The target was an HTH merR-type domain-containing protein from Actinomycetes, possibly one domain of it: MRIGELAQATGTSTRALRHYEQSGLLTSRREANGYRTYDPERSVVRVRNIRQLLDVGLTLEDVQDFAPCLDGDVLAAVPSESKLRIARDRLSVLNARIAAQTEARDRLARALEEAEAAGGAA

The starting binder was a 123-residue nanobody: QVQLQESGGGLVQAGDSLRLSCAASGRDAFAYDMGWFRQAPGKEREFVAASGWGTKLADSVKGRFTISRNNAKNTVYLQMNSLKPEDTAVYYCVALRFLYFVRKITTKHVDYWGQGTQVTVSS

Structure prediction before any mutation:
């Protein structure tokens, strides 16, 4: 399939797909007519798995450590220590973001309480 | 935002085979892994199979059931061979995400449930 068809099948922009290819995570074959084609079955699975990892906060650089598994490796009964460390590091980043947003929310809530109390005073 | 439509259930005899299908549609349905749970009468829903980061099968069905996915149709299939009366249940198609680190799949991992299809295995 061509990049436009892959983009449509995966809901992923052609710019992102080219970026995955430049990062070595997605491969294509150059046809005699100059067009690039992607294996329909393998490429769709790889894009799905890349997107799932990015969705939980991994960077594309982090995803490269998962490259051998992007074809849907069934033998991952116990994740490797390196992949567990990547996941723990991203969890720590996410927890820090949540804490920062919670603090911002609390500051706004206090400000609203003070403003409404002042407005309620004659 | 994922709709799941099961088909292929029915009444069969012990030892027979049956193939269940489930089509996923809706926004971002592509990004989900797919699988099957089942619920026998009077029992809790239990994991059967999932297709995502490889194939995952419950111990009770290993060697008898297989799962596959047609990515172009966003459809998952459960091939059930050597059926036993104990396999009688409502089978639910499920959408799941991020199964790479999950060793044991439970209902807590399920984002979306299908309506279920009845499979009855008579002796």
């Amino acid at each position: 399939m061509r990049i436009g068809e892959l983009a449509q099948a995966t809901g992923t922009s052609t710019r992102a797909l080219r970026h995955y290819e430049q990062s070595g995570l997605l491969t294509s074959r150059r046809e005699a007519n100059g067009y690039r084609t992607y294996d329909p079955e393998r490429s769709v699975v790889r894009v799905r798995n890349i997107r799932q990892l990015l969705d939980v906060g991994l960077t594309l650089e982090d995803v490269q450590d998962f490259a051998p598994c992007l074809d849907g490796d069934v033998l991952a009964a116990v994740p490797s220590e390196s992949k567990l460390r990547i996941a723990r590091d991203r969890l720590s980043v996410l927890n820090a973001r949540i804490a920062a947003q919670t603090e911002a929310r609390d500051r706004l809530a206090r400000a609203l309480e003070e403003a409404e109390a002042a407005g309620g005073a004659a | 935002q994922v709709q799941l439509q099961e088909s292929g259930g029915g009444l069969v005899q012990a030892g027979d085979s049956l193939r269940l299908s489930c089509a996923a549609s809706g926004r971002d349905a592509f990004a989900y892994d797919m699988g099957w749970f089942r619920q026998a009468p009077g029992k809790e829903r239990e994991f059967v199979a999932a297709s995502g980061w490889g194939t995952k099968l419950a111990d009770s069905v290993k060697g008898r059931f297989t799962i596959s996915r047609n990515n172009a149709k966003n459809t998952v299939y459960l091939q059930m061979n050597s059926l036993k009366p104990e396999d009688t249940a409502v089978y639910y198609c499920v959408a799941l995400r991020f199964l790479y680190f999950v060793r044991k799949i439970t209902t807590k991992h399920v984002d979306y449930w299908g309506q279920g299809t009845q499979v009855t295995v008579s002796s």

The site was mostly helical, comprising target residues V44 to V56, a hydrophobic patch around F66 and C69, and loop residues leading toward K83 and A87. Numbering is sequential along each chain, without an antibody scheme. All structures, and every verdict on whether binding rose, fell or held, were computed rather than measured. Each design was made from and compared with the running best, initially the starting nanobody.

The first design changed D to E at position 33 and Y to V at position 100. D33 had hydrogen-bonded to target Q52, while Y100 lay against target F66, C69, P79 and K83. Predicted binding was far weaker. The binder could not be placed reliably, perhaps because valine cannot span that patch or glutamate overreaches Q52.

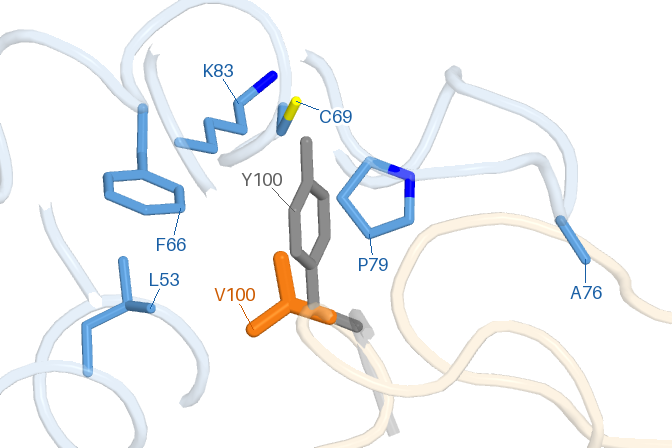
Y to V at position 100 near target F66, C69, P79 and K83, with the old side chain gray, the new orange and the target blue. Dashes in these pictures mark polar contacts in a single prediction; only those that persist from model to model count as bonds in the text.

Design 2 changed F to N at positions 30 and 98. F30 had rested on target T10, V44, V47 and R48, and F98 on target L53 and V56. The result was much weaker predicted binding, with no dependable arrangement. Small polar amides probably substituted poorly for rings on these largely hydrophobic surfaces.

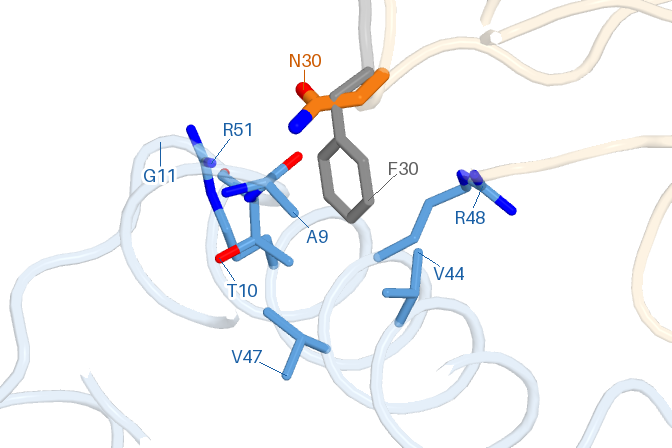
F to N at position 30, overlaid on the earlier pose, near target T10, V44, V47 and R48.

Design 3 changed F to D at positions 98 and 101. F98 had touched target L53 and V56, and F101 target F66, P79, K83, L84 and A87. Predicted binding became far weaker and the placement uncertain, plausibly because burying carboxylates against nonpolar side chains is costly.

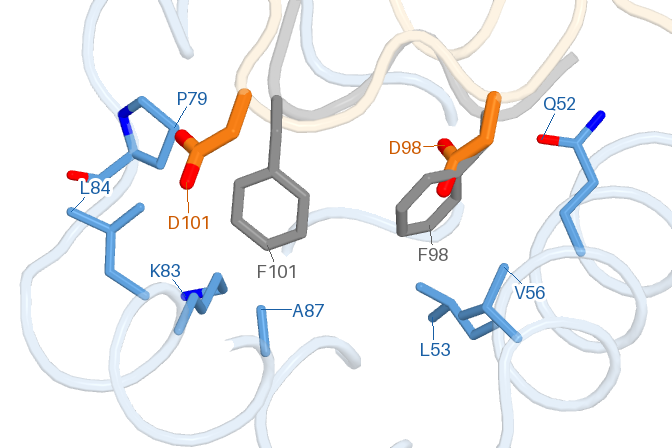
F to D at positions 98 and 101, overlaid on the earlier pose, near target L53, V56, P79 and A87.

Design 4 combined A to Y at position 31 with W to S at position 53. A31's backbone and W53 had both hydrogen-bonded to target Q52, and W53 also covered target N49, L53, C69 and L70. Binding was predicted to be far weaker. No trustworthy complex emerged; added bulk at 31 or the missing indole could have been responsible.

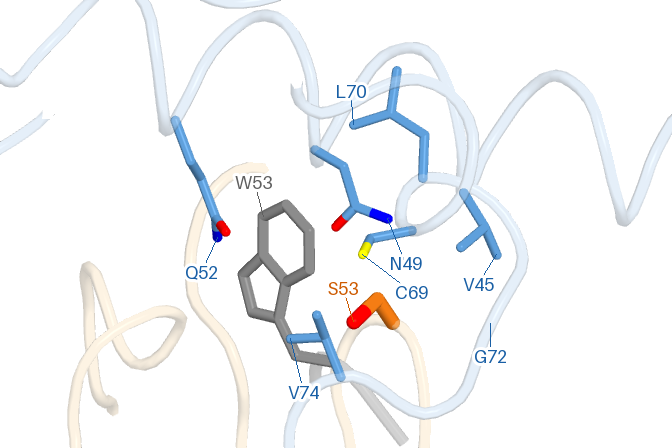
W to S at position 53 near target N49, Q52, C69 and L70.

Design 5 changed R to P at position 97 and R to L at position 103. R97 had formed a salt bridge with target D55, whereas R103 only grazed target A77 and V78. Predicted binding was much weaker, and contacts could not be assigned. Proline may have distorted the binder's CDR3 loop.

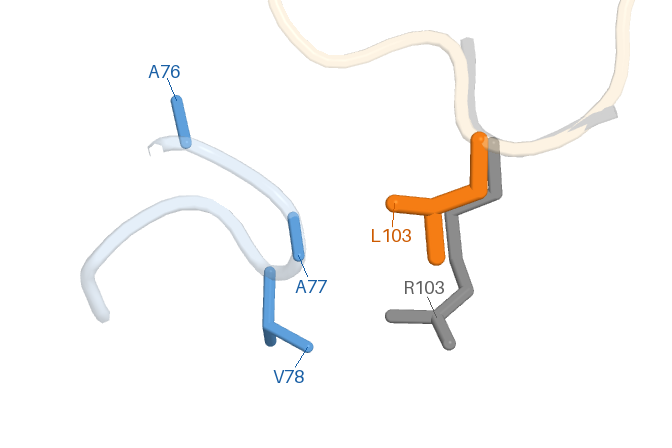
R to L at position 103, overlaid on the earlier pose, near target A76, A77 and V78.

Design 6 changed A to N at position 31 and D to Y at position 33, both hydrogen-bond partners of target Q52. Predicted binding was weaker. N31 kept the backbone bond, and Y33 met target R48 and Q52 and bonded to N49. However, binder W53 lost its bond to Q52, suggesting that tyrosine crowded this polar spot.

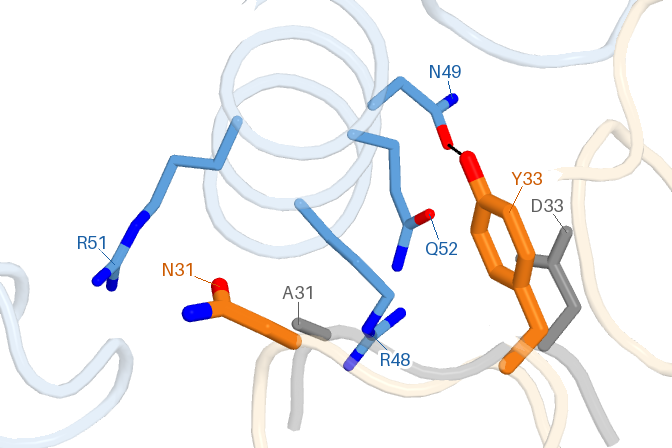
A to N at position 31 and D to Y at position 33 near target R48, N49 and Q52.

Design 7 altered the same partners of target Q52, with A to I at position 31 and D to N at position 33. Predicted binding was stronger, and this became the running best. Both hydrogen bonds survived, I31 gained contact with target R51, and binder F98 reached Q52. Isoleucine probably added nonpolar packing while asparagine preserved aspartate's shape without its charge, though neither was tested alone.

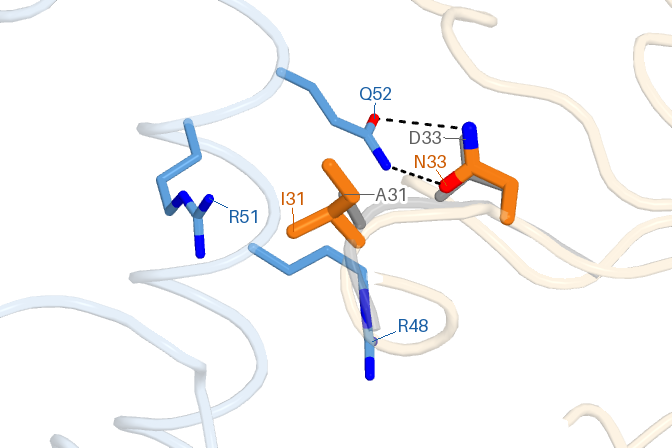
A to I at position 31 and D to N at position 33 near target R48, R51 and Q52.

Design 8 changed W to S at position 53 and V to T at position 102. W53 had contacted target N49, Q52, L53, C69, L70, V74 and L75; V102 had no consistent partner. Weaker predicted binding followed. S53 bonded to N49 and kept backbone bonds to V74 and L75, but likely could not replace the indole's broad hydrophobic surface.

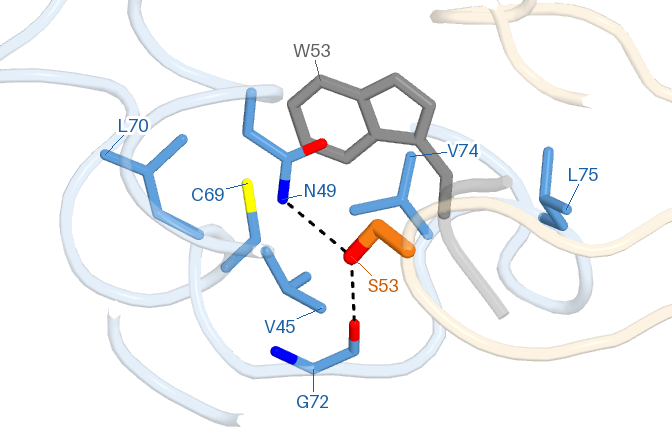
W to S at position 53 near target N49, C69, V74 and L75.

Design 9 paired F to H at position 30 with Y to F at position 100. F30 had lain against target T10, V44 and R48, and Y100 against target F66, C69 and K83. Although both stayed aromatic, predicted binding was far weaker, with no reliable placement. Histidine's polarity or the lost hydroxyl may have mattered.

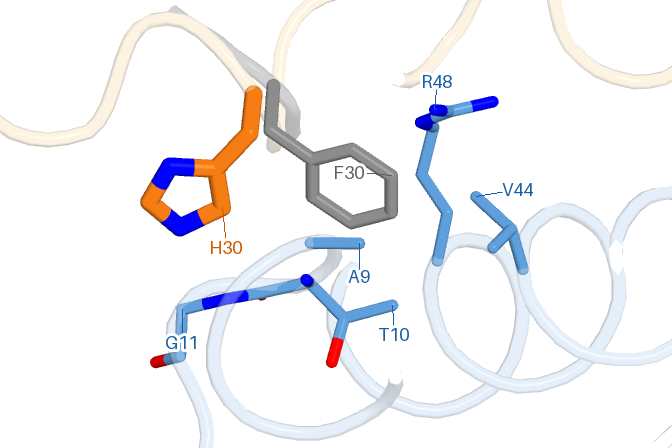
F to H at position 30 near target T10, V44 and R48.

Design 10 changed W to D at position 53 and K to F at position 56. W53 had occupied the patch around target L53 and C69, while K56 brushed target L75. Predicted binding came out far weaker. D53 bonded to target N49 and touched G72, and F56 settled against L75, apparently too little to offset exchanging a large ring for a charge.

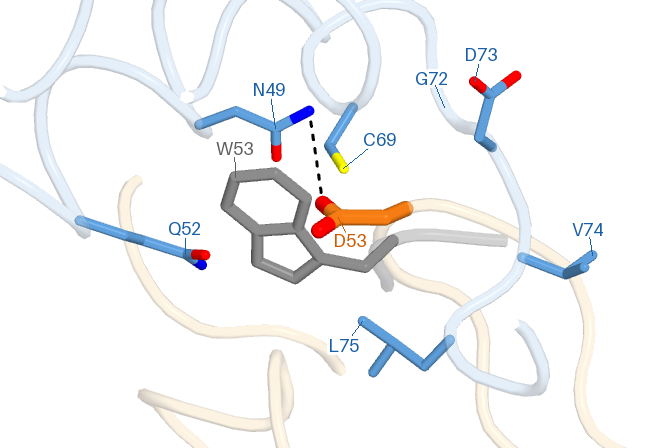
W to D at position 53 near target N49, C69, G72 and D73.

Design 11 changed G to Y at position 52 and R to W at position 97. G52 had skimmed target L75, and R97 had paired with target D55. Binding was predicted to be weaker. Y52 scarcely reached target R48, W97 bonded to D55 and touched target V56, and binder F98 lost its contacts. The added bulk may have disturbed the loops.

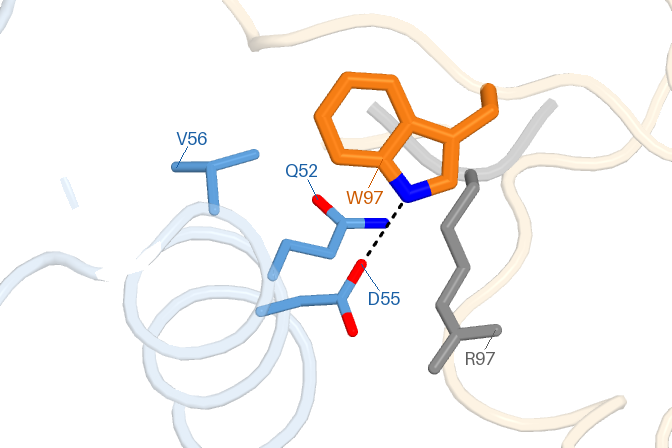
R to W at position 97 near target Q52, D55 and V56.

Design 12 changed T to R at position 55 and R to H at position 97. T55 had lacked a stable partner, and R97 had paired with target D55. Predicted binding was stronger, so both changes joined the running best. Neither new residue held a steady contact, but binder L99 replaced F98 against target Q52 and V56. CDR3 may have settled more favorably, although the contacts do not clearly explain the gain.

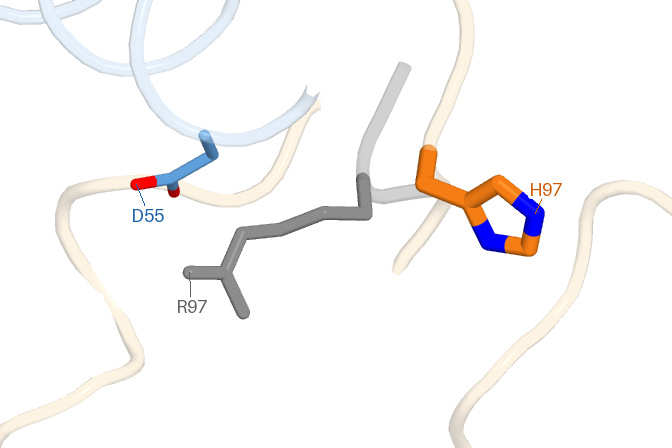
R to H at position 97 near target D55.

Design 13 changed W to I at position 53 and R to N at position 55. W53 had engaged target N49, Q52, L53 and C69; R55 had no lasting contact. Predicted binding was far weaker. I53 touched target V45, N49 and L70 through V74, and N55 grazed D73. Binder G54 lost its backbone bond to target G72, and binder F98 displaced L99, suggesting a less favorable seating.

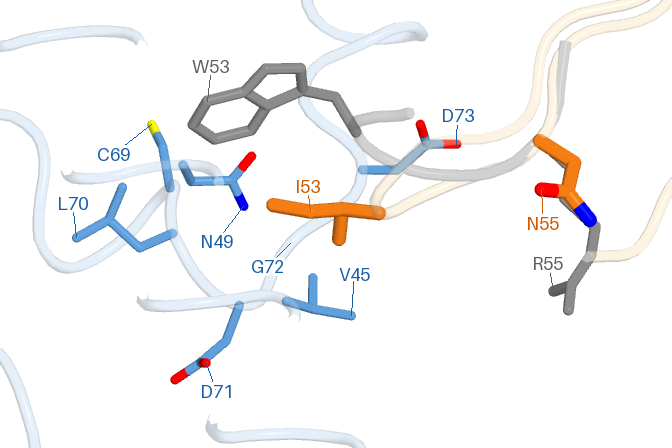
W to I at position 53 and R to N at position 55 near target N49, G72 and D73, with the old binder overlaid on the new pose.

Design 14 combined Y to H at position 100 with R to P at position 103. Y100 had spanned target F66, C69, P79 and K83, and R103 had bonded to the backbone of target A77. The pair gave weaker predicted binding. H100 retained only C69 and P103 had no steady partner, so either loss could account for the decline.

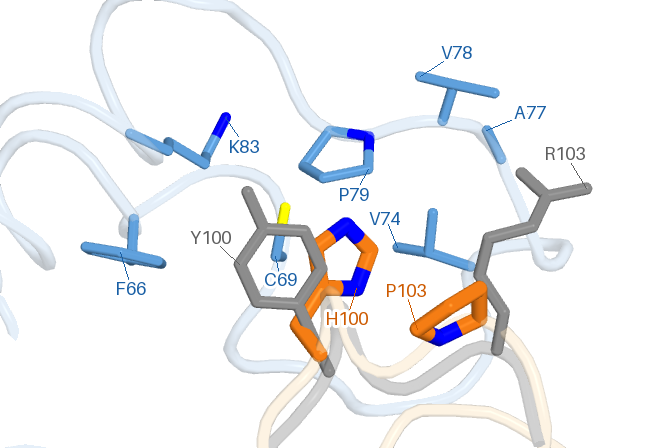
Y to H at position 100 and R to P at position 103 near target F66, C69, A77 and P79.

Design 15 changed W to S at position 53 and Y to F at position 100, whose rings had both touched target C69 and nearby residues. Predicted binding was weaker. S53 bonded to target N49, Q52 and V74, while F100 shifted onto those residues and target L53. Binder N33 lost its bond to Q52. Phenylalanine seemingly moved toward the space tryptophan had vacated, abandoning its own patch.

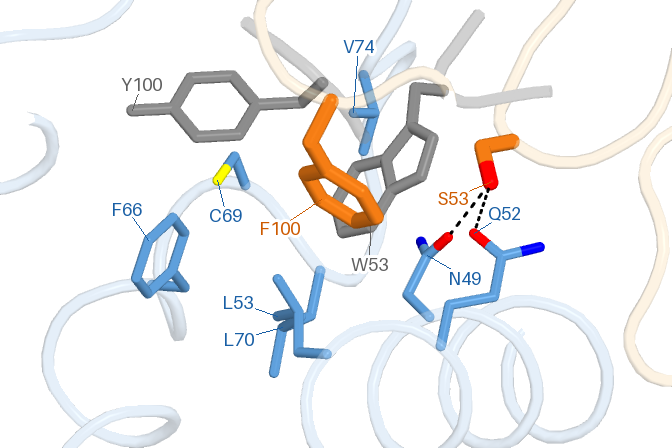
W to S at position 53 and Y to F at position 100 near target N49, Q52, L53 and V74.

Design 16 changed G to D at position 54 and R to K at position 103. These residues had bonded to the backbones of target G72 and A77, respectively. Predicted binding was much weaker, and the geometry unresolved. The close approach to G72 may require glycine, or lysine may not reproduce arginine's hydrogen bonding.

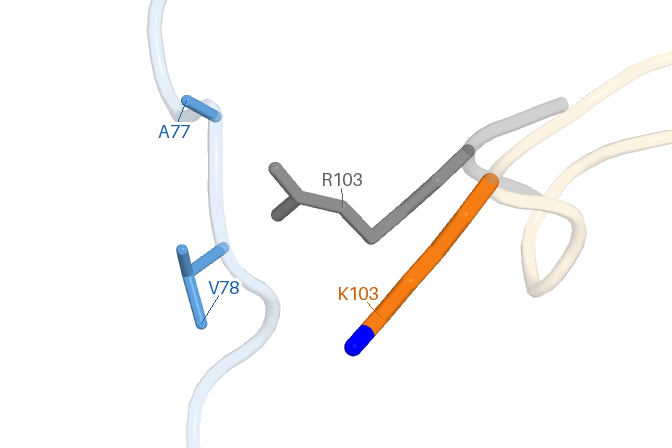
R to K at position 103, overlaid on the earlier pose, near target A77 and V78.

Design 17 changed R to W at position 55 and Y to F at position 100. R55 had no regular partner, while Y100 had covered target F66, C69, P79 and K83. Far weaker predicted binding resulted. W55 brushed target D73, and F100 kept F66 but otherwise moved to target L53 and V74. The hydroxyl may help position this ring, although its removal was never tested alone.

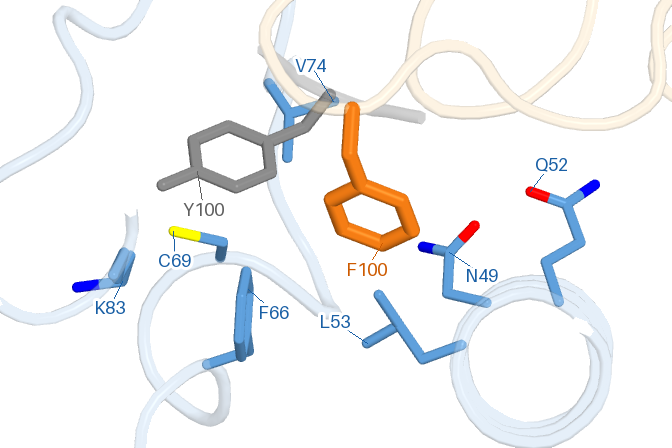
Y to F at position 100 near target L53, F66, C69 and V74.

Design 12 was the best overall, carrying I31, N33, R55 and H97. Its predicted binding was far stronger than the starting nanobody's, and its interface was modelled with moderate confidence. Its sequence was: QVQLQESGGGLVQAGDSLRLSCAASGRDAFIYNMGWFRQAPGKEREFVAASGWGRKLADSVKGRFTISRNNAKNTVYLQMNSLKPEDTAVYYCVALHFLYFVRKITTKHVDYWGQGTQVTVSS

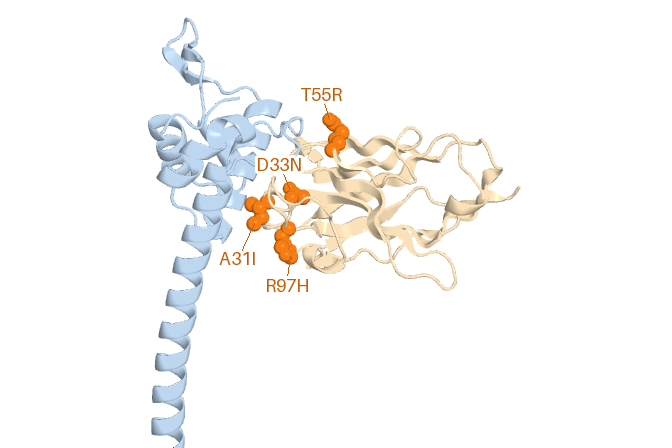
The final complex, with the target pale blue, the binder pale orange and side chains differing from the start as orange spheres.

For this target, the predictions favored aromatic binder residues on the nonpolar patches: F30 at target V44 and V47, W53 at L53 and C69, Y100 at F66 and P79, and F101 at P79 and A87. Around target Q52 they favored a hydrophobic residue at binder position 31, a compact neutral hydrogen-bond partner at 33, and a nonpolar CDR3 residue such as L99 covering target V56. Binder G54 and R103 supplied bonds to the target's loop backbone, whereas the salt bridge from position 97 was dispensable.

The predictions disfavored shrinking the aromatic anchors or making them charged or more polar, removing the Y100 hydroxyl, adding bulk at 33 or 54, and placing proline in CDR3. Because every design carried two changes, these position-by-position preferences remain inferences.